User: The target is a cupin domain-containing protein; the sequence here may be only one domain of it. The binder is a 91-residue minibinder.
Target sequence: MGTLNPCPSRRWAGPSGDAIIAPDGSKVQLVLTDEHGATRCSVVEVTIERGETSRPVRHRTVEEAWYVLSGAGEVWRCPPGIAAVEVSPVPVVSGDALVIPTGWGFQFRACAGSDLRFVCVTMPAWPGMDEAVDLPKGGLGEPTLAPPEANPGVGPQ
Starting binder: SRLSKEEAEERARGMVALVTSKAEETGDEEELKSYGQQLRRELGLDASRVKALVEVSRKQMEEKGKPTKADERAYKALQELAEEAEEEEAQ

The two are predicted to dock like this:
Amino acid sequence: MGTLNPCPSRRWAGPSGDAIIAPDGSKVQLVLTDEHGATRCSVVEVTIERGETSRPVRHRTVEEAWYVLSGAGEVWRCPPGIAAVEVSPVPVVSGDALVIPTGWGFQFRACAGSDLRFVCVTMPAWPGMDEAVDLPKGGLGEPTLAPPEANPGVGPQ
Amino acid sequence: SRLSKEEAEERARGMVALVTSKAEETGDEEELKSYGQQLRRELGLDASRVKALVEVSRKQMEEKGKPTKADERAYKALQELAEEAEEEEAQ
């Protein structure tokens, strides 16, 4: 076939494979990548377990849009050059959506009573392991999640 | 446009979970009250919606049978928030 396949004609099976650990320590399952015909974005499902707090990071090139599937938590998003203490986290519950603009610091946590799950769309498509930059401090205190192990899977977040 | 009943219930359970989680984190009653006020502002909750959260909290404690101190503090904080919301709307 000499032309692009614009999309498979069959329904998607949803997230597949084992969860990958993102640079911020959250669990990520791939949903749509270039293997599925997505050329300008990636789509993943992110899970952070109850009581856990992500590592604060920023992204070099990627903007993210989130849509909360279930649970509740808090999200801190901070413009470049603004001190972490100047920005308060905001609560999120299922059905809420937000954007992480490129270059902004972000950190999130699940409340003690429920896992937080959301769809995350990266724009552009996730470029790889150099994208995330660790921050020394976020707005939600010390992270509880470990960074990915040596040889982690590839995945956006 | 409007949430299904199932979606609204899931959101309400999440909001109660946030208040309960805050109650577990802090013993400071003013901090808990302030958090409830933040939730109301950020999520756009009118008095009717806050009263619905009070009922979700109560039902969850009944289902649990042995509520924790945090469960009870969250319930009371939500009741006070509902009273505040009603007073504001009456003015």
């Amino acid at each position: 076939m000499g032309t692009l396949n614009p999309c498979p004609s069959r329904r998607w099976a949803g997230p597949s494979g084992d969860a990958i650990i993102a640079p911020d320590g959250s669990k990520v399952q791939l949903v749509l990548t270039d293997e599925h015909g997505a050329t300008r974005c990636s789509v993943v499902e992110v899970t952070i377990e109850r009581g856990e707090t992500s590592r604060p990071v920023r992204h070099r090139t990627v903007e993210e849009a989130w849509y909360v599937l279930s649970g509740a938590g808090e999200v801190w998003r901070c413009p470049p050059g603004i001190a972490a203490v100047e920005v308060s986290p905001v609560p999120v519950v299922s059905g809420d959506a937000l954007v992480i603009p490129t270059g902004w610091g972000f950190q999130f946590r699940a409340c003690a009573g429920s896992d937080l799950r959301f769809v995350c769309v990266t724009m552009p498509a996730w470029p790889g392991m150099d994208e995330a930059v660790d921050l020394p401090k976020g707005g939600l205190g010390e992270p509880t999640l470990a960074p990915p192990e040596a040889n982690p899977g590839v995945g956006p977040q | 446009s409007r949430l299904s009943k199932e979606e609204a219930e899931e959101r309400a359970r999440g909001m109660v979970a946030l208040v309960t989680s805050k109650a577990e984190e802090t013993g400071d009653e003013e901090e808990l009250k302030s958090y409830g006020q933040q939730l109301r502002r950020e999520l756009g909750l009118d008095a009717s919606r806050v009263k619905a959260l009070v009922e979700v909290s109560r039902k969850q404690m009944e289902e649990k049978g042995k509520p924790t101190k945090a469960d009870e503090r969250a319930y009371k904080a939500l009741q006070e928030l509902a009273e505040e919301a009603e007073e504001e709307e009456a003015q």
Every structure and every ranking we discuss is computed; nobody has measured any of it in the lab. The first variant combines four mutations on helix 1 of the binder: E10T, G14A, M15Y and A17D. How does it do?

Reply: It ranks far worse than the starting design, which stays the running best. In the start, E10 hydrogen-bonds to the backbone of target G71 and M15 packs on target V93, while G14 and A17 make only slight contact. The variant's predicted placement is too unsettled to read new contacts from. T10 is shorter and uncharged, so it may not replace E10's bond, but the four mutations can't be judged separately.

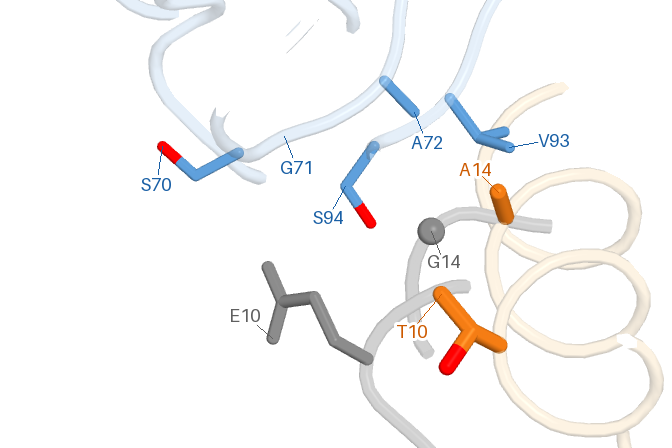
Binder mutations E10T and G14A near target S70, G71, A72, V93 and S94, with the old side chains gray, the new ones orange and the target's residues blue. In every panel, a dashed line is a polar contact in that particular model; the text follows the consensus of the predictions, so the two can differ.

User: What about E10R with R11L, neighbours on the same helix?

Reply: This variant also ranks far worse, and the start is kept. R11 does a lot in the starting design: it packs on target V93, hydrogen-bonds to the backbone of S94 and forms a salt bridge with D96. Leucine has no charge, so L11 can't form that salt bridge, a likely part of the loss. Again the predicted placement is unsettled, and E10R changes at the same time.

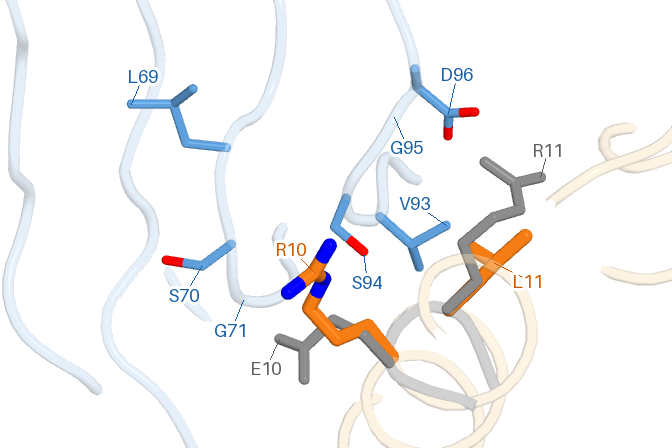
Binder mutations E10R and R11L, laid onto the earlier design's pose, near target L69, S70, G71, V93, S94, G95 and D96.

User: Next, E7Y and E10L together, with R11 left alone?

Reply: The pair is predicted to bind far worse than the start, so neither mutation is kept. Y7 does gain something: E7 only brushes target S94, whereas Y7 hydrogen-bonds to target Y67. Meanwhile L10 loses the bond to G71's backbone and just grazes S94. Leucine's side chain can't hydrogen-bond, which probably hurts here, and Y7's new bond doesn't make up the difference.

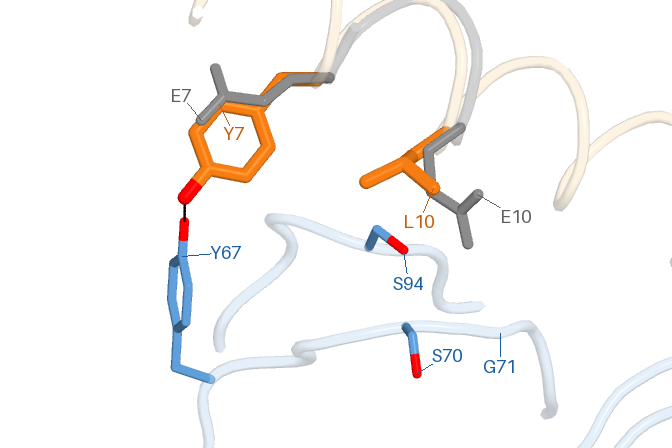
Binder mutations E7Y and E10L near target Y67, S70, G71 and S94.

User: Then a wider set: M15F, E24Y and E25K on helix 1, plus E42D on helix 2.

Reply: It ranks far worse, and the start remains the running best. Before the change, M15 packs on target V93, E25 forms a salt bridge with target R109, E42 packs on target P91 and E24 barely reaches A112. No reliable new contacts can be read. E25K puts a positive charge where a negative one had paired with R109, so repulsion is a plausible contributor, though the other three mutations may matter too.

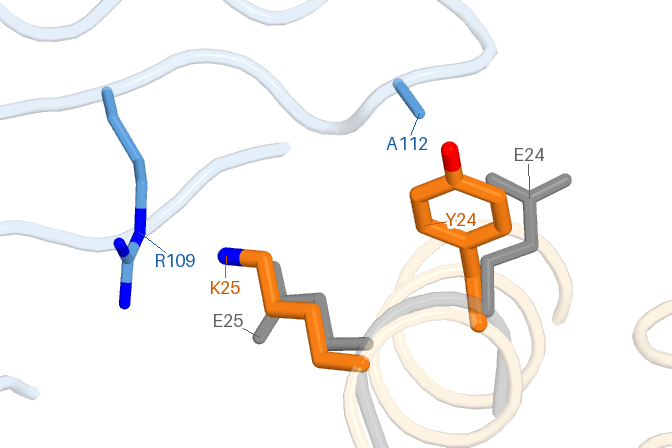
Binder mutations E24Y and E25K near target R109 and A112.

User: Try E10R again, this time with E42A on helix 2.

Reply: That ranks worse, though not by the wide margin of the earlier variants, and the start is still kept. A42 keeps its packing on target P91. R10, however, gives up the hydrogen bond to G71's backbone and only skims S94. The lost bond is the clearest change, so it may explain the drop, but the two mutations aren't tested apart.

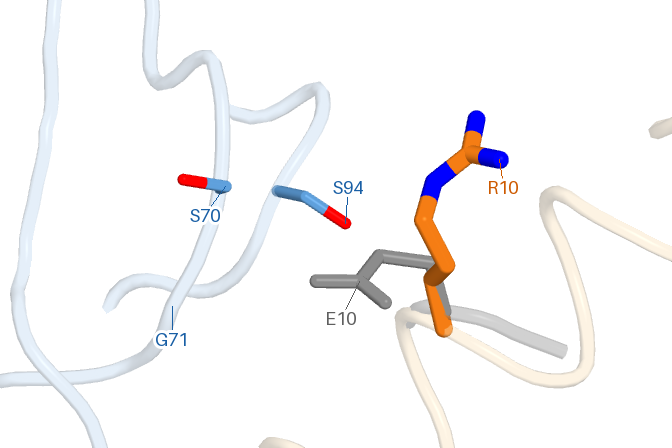
Binder mutation E10R near target S70, G71 and S94.

User: Now a single mutation on helix 2: L39V.

Reply: L39V ranks better than the start and becomes the running best. L39 packs on target P91; the smaller V39 touches it only lightly. In exchange, the binder's L18, on helix 1, now packs on P91 as well. Perhaps the smaller side chain leaves room for L18. As the only mutation, L39V gets the credit.

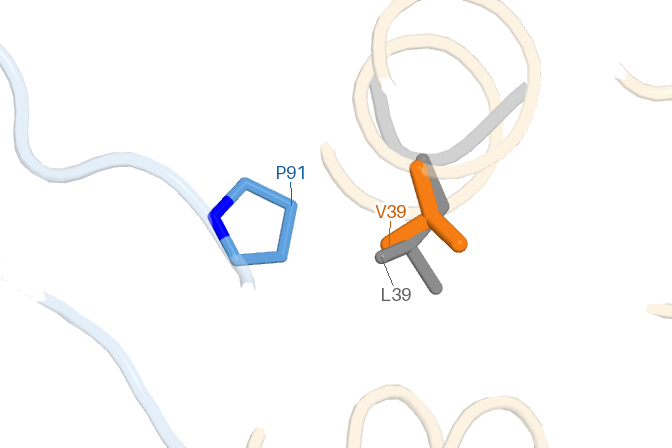
Binder mutation L39V near target P91.

User: Building on V39, what do R11D and L43F do together?

Reply: They are expected to reduce affinity sharply, and the V39 design stays the running best. F43, on helix 2, packs on target P91 as well as V93, where L43 packs on V93 alone. At position 11, D11 keeps only a hydrogen bond to S94. Its negative charge can't pair with the negative D96 as R11 does, a likely cost. S21 also loses its bond to A112's backbone, and the binder's E25 comes close to the like-charged target E74.

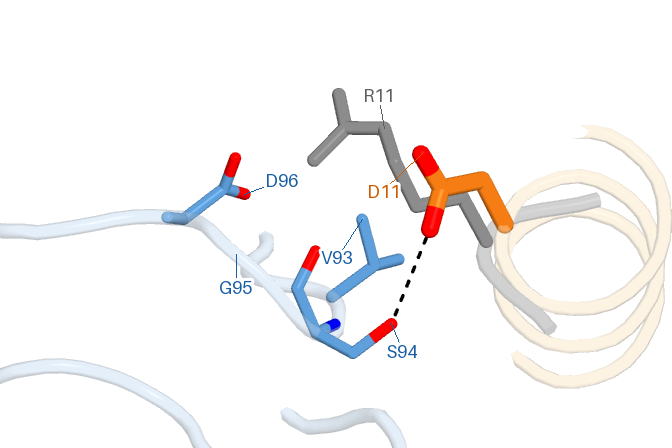
Binder mutation R11D near target V93, S94, G95 and D96.

User: And S21Y, E24K, E42S and L43I, all at once?

Reply: Far worse again, with no change to the running best. S21 is a small helix 1 residue that packs on target C111 and hydrogen-bonds to A112's backbone. Tyrosine is much bulkier and may not fit there. E42 and L43, on helix 2, had packed on P91 and V93. The new placement is too uncertain to show what replaces any of this, so blame can't be assigned to one mutation.

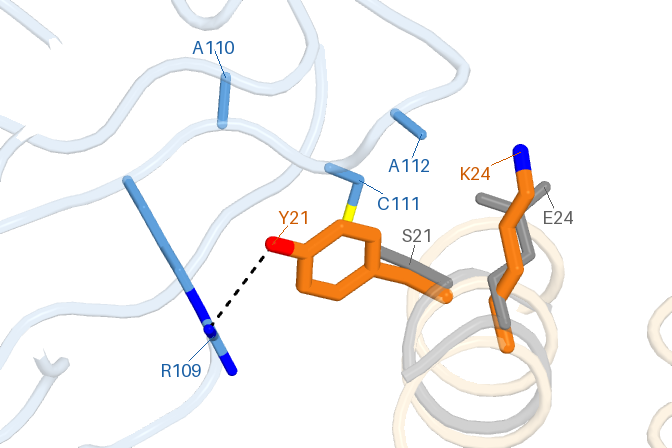
Binder mutations S21Y and E24K near target R109, A110, C111 and A112.

User: What happens with M15W, E25I, E42Q and L43M?

Reply: This one ranks far worse too, and the V39 design is kept. The greasy contacts mostly survive: W15 still packs on target V93, Q42 on P91, and M43 on both P91 and V93. The polar ones suffer. I25 has no steady contact with the target, Y35 no longer packs on E74, and Q38 loses its bond to P89's backbone. Isoleucine carries no charge to pair with R109, which probably contributes.

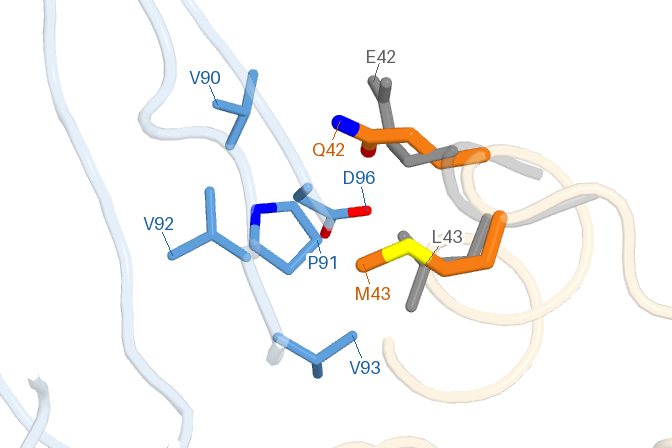
Binder mutations E42Q and L43M near target V90, P91, V92, V93 and D96.

User: L43F returns, now with Q37R, both on helix 2.

Reply: The pair ranks better and becomes the new running best. F43 packs on target P91, V92 and V93, where L43 packs on V93 only. Position 37 has no steady contact with the target before or after. The larger aromatic side chain covering more of the greasy strand is the likelier source of the gain, but R37 isn't tested alone.

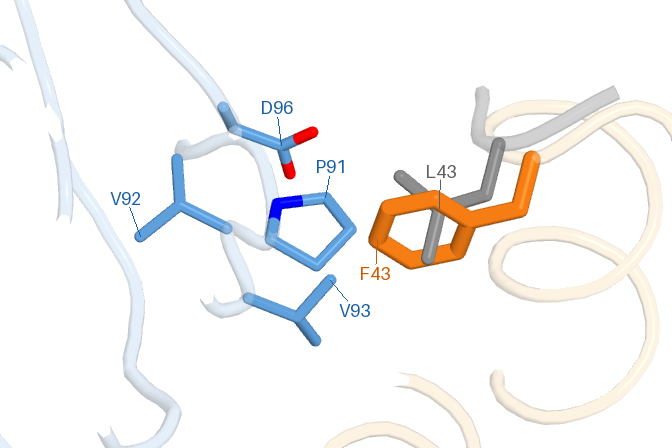
Binder mutation L43F near target P91, V92, V93 and D96.

User: With R37 and F43 in place, how about E10D, L18Y, S21E and E25M on helix 1?

Reply: It ranks worse, and the running best holds. Much is rearranged. D10 hydrogen-bonds to target S94, and E21 forms a salt bridge with R109 while keeping S21's contacts. M25, being uncharged, loses its own salt bridge to R109. Y18 packs on E74, P91 and C111 but leaves A72 and G73, and Y35 drops its hydrogen bond to E74. The new contacts don't offset the losses, and the contacts don't say which loss matters most.

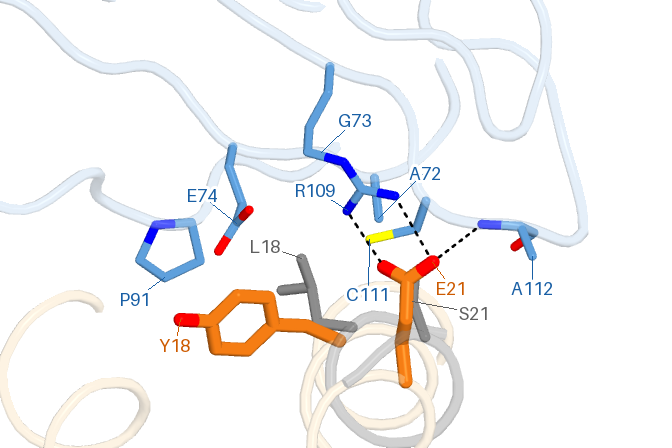
Binder mutations L18Y and S21E near target A72, G73, E74, P91, R109, C111 and A112.

User: What about E25K together with F43L, which takes position 43 back to leucine?

Reply: The variant is predicted to bind worse, so F43 and E25 stay. L43 packs on target V93 but no longer on P91 or V92. K25 sits near R109 with the same positive charge, where E25 had made a salt bridge. Repulsion there is a reasonable suspect, alongside the reduced packing; the two effects aren't separated.

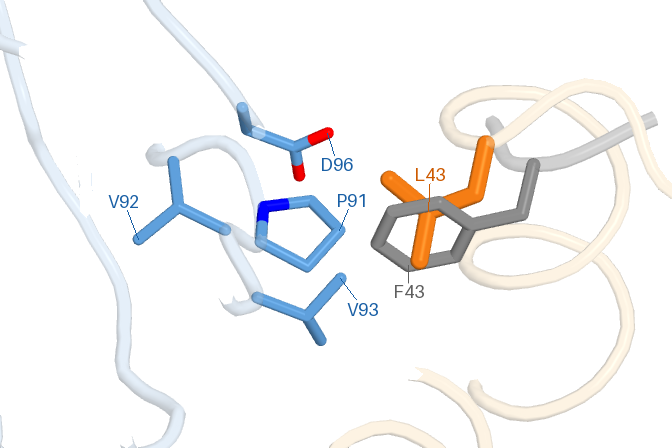
Binder mutation F43L near target P91, V92, V93 and D96.

User: Now R49E alone, on helix 3.

Reply: It ranks about the same as the running best, and isn't carried forward. Neither R49 nor E49 has steady contact with the target, so even a reversal of charge has little to act on there.

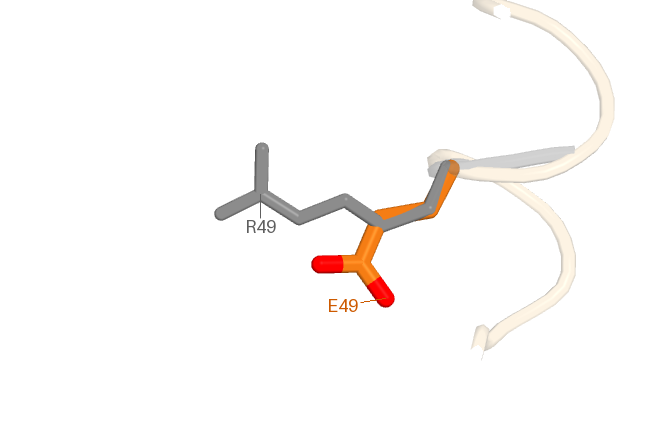
Binder mutation R49E, with no target residue close enough to be drawn.

User: Back on helix 1, L18A and E25Y?

Reply: Together they rank far worse, and the running best is unchanged. L18 packs on target A72, G73, P91 and C111; A18 merely grazes C111. Y25 packs on R109, but the salt bridge is gone. Alanine is too small to fill leucine's place, which likely accounts for some of the loss, with E25Y possibly adding to it.

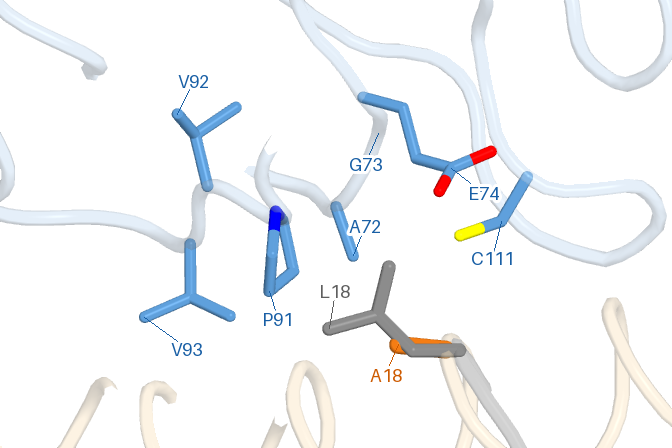
Binder mutation L18A near target A72, G73, E74, P91, V92, V93 and C111.

User: K22 sits near target R109, both positive. What does K22P do?

Reply: It ranks worse, and K22 is kept. P22 has no steady contact with the target, so the like-charge neighbour is gone, yet that brings no predicted benefit. Proline generally disrupts a helix when placed in its middle, so the damage is probably to helix 1 itself.

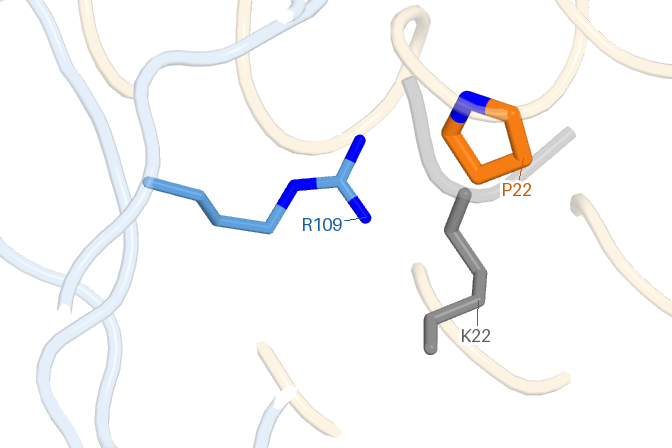
Binder mutation K22P near target R109.

User: Would an even larger aromatic help at position 43, with F43W?

Reply: No, F43W alone ranks worse, and F43 remains. W43 keeps the packing on target P91, V92 and V93, and adds both packing on D96 and a hydrogen bond to it. On contacts alone it looks richer, so they don't explain the result.

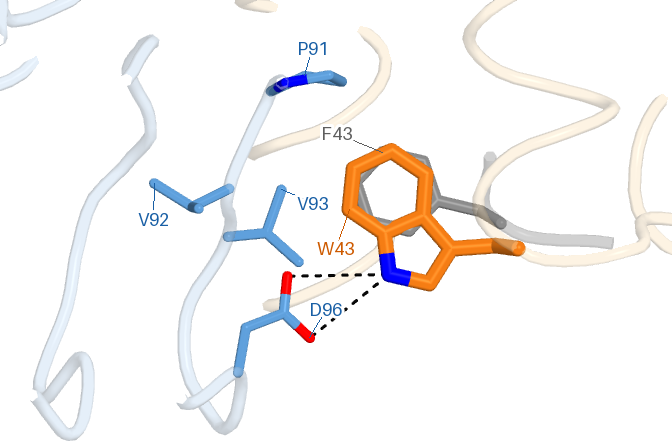
Binder mutation F43W near target P91, V92, V93 and D96.

User: Then L3F and S4T in the loop before helix 1, with E42V and F43H on helix 2?

Reply: This set is expected to enhance affinity, and it becomes the running best. F3 packs on target G95, and the neighbouring R2 now hydrogen-bonds to G95's backbone. V42 packs on V90 as well as P91, a sensible match of greasy with greasy. H43 gives up F43's packing for a hydrogen bond to D96. T4 has no steady contact. A17 and L18 lose their packing on C111, but the set as a whole comes out ahead; no single mutation can claim it.

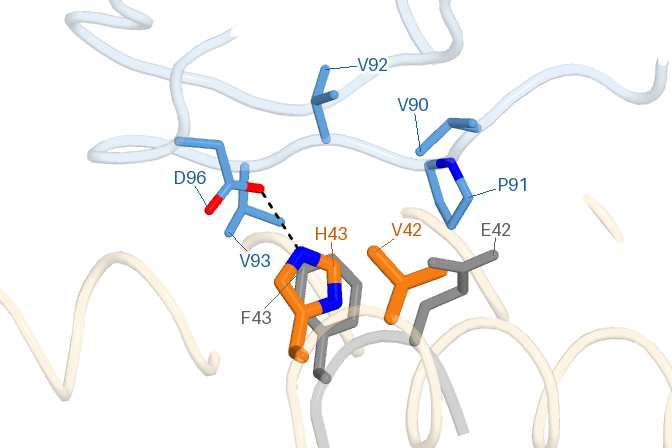
Binder mutations E42V and F43H near target V90, P91, V92, V93 and D96.

User: And from there, E10M with R11Q?

Reply: It ranks far worse, so both mutations are dropped. Q11 keeps the packing on target V93 and the bond to S94's backbone, but being neutral it loses the salt bridge with D96, a likely cost. M10 packs on S70, while R2 loses its new bond to G95's backbone.

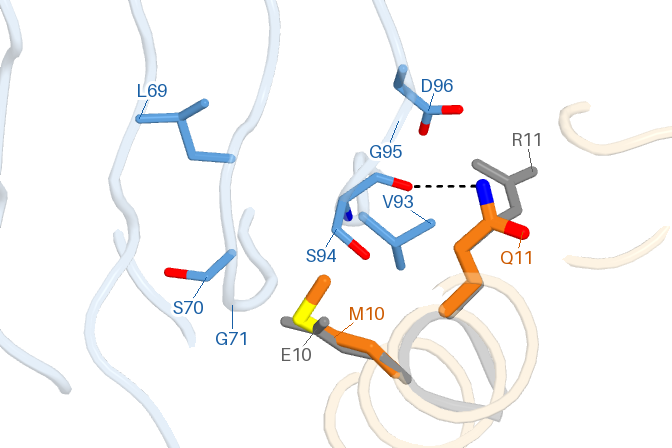
Binder mutations E10M and R11Q near target L69, S70, G71, V93, S94, G95 and D96.

User: So which design finishes on top?

Reply: The one with L3F, S4T, E42V and F43H, built on L39V and Q37R. It ranks far better than the start.
Final binder: SRFTKEEAEERARGMVALVTSKAEETGDEEELKSYGRQVRRVHGLDASRVKALVEVSRKQMEEKGKPTKADERAYKALQELAEEAEEEEAQ

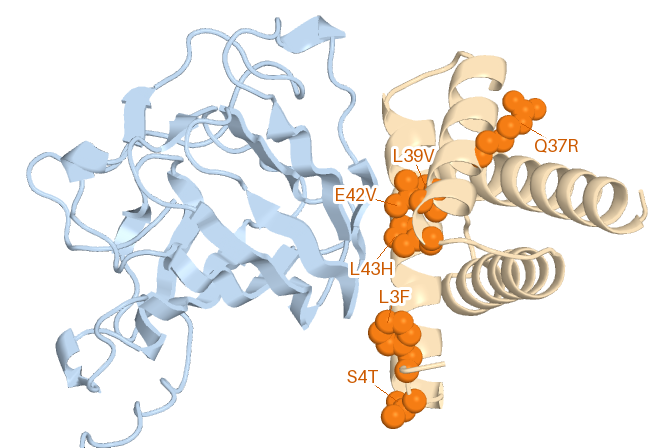
The whole final complex, with the target pale blue, the binder pale orange and the side chains that differ from the start as orange spheres.

User: What does this target want from a binder?

Reply: The predictions favor charges matched to the target's. At position 11, they favor arginine, which reaches V93, S94 and D96; leucine, aspartate and glutamine all appear in variants that rank far worse. At position 25, they favor glutamate facing R109; lysine, isoleucine, methionine and tyrosine all sit in losing sets. Those replacements always came with other mutations, so the pattern is suggestive rather than proven. The same caution covers E10, where every replacement tried belongs to a losing variant.

Around P91 and V93, they favor greasy side chains of suitable size. V39 is the clearest case, since it wins alone. L18 and M15 are best left as they are, and V42 belongs to a winning set. Position 43 is subtler: phenylalanine and histidine both appear in winning sets, while tryptophan loses alone despite its extra contacts, so more contact isn't automatically better.

Near C111 and A112, small S21 is the safer choice. In the loop, F3 beside G95 is promising, though untested alone. Avoid proline at position 22, and expect little from R49, which lies away from the target.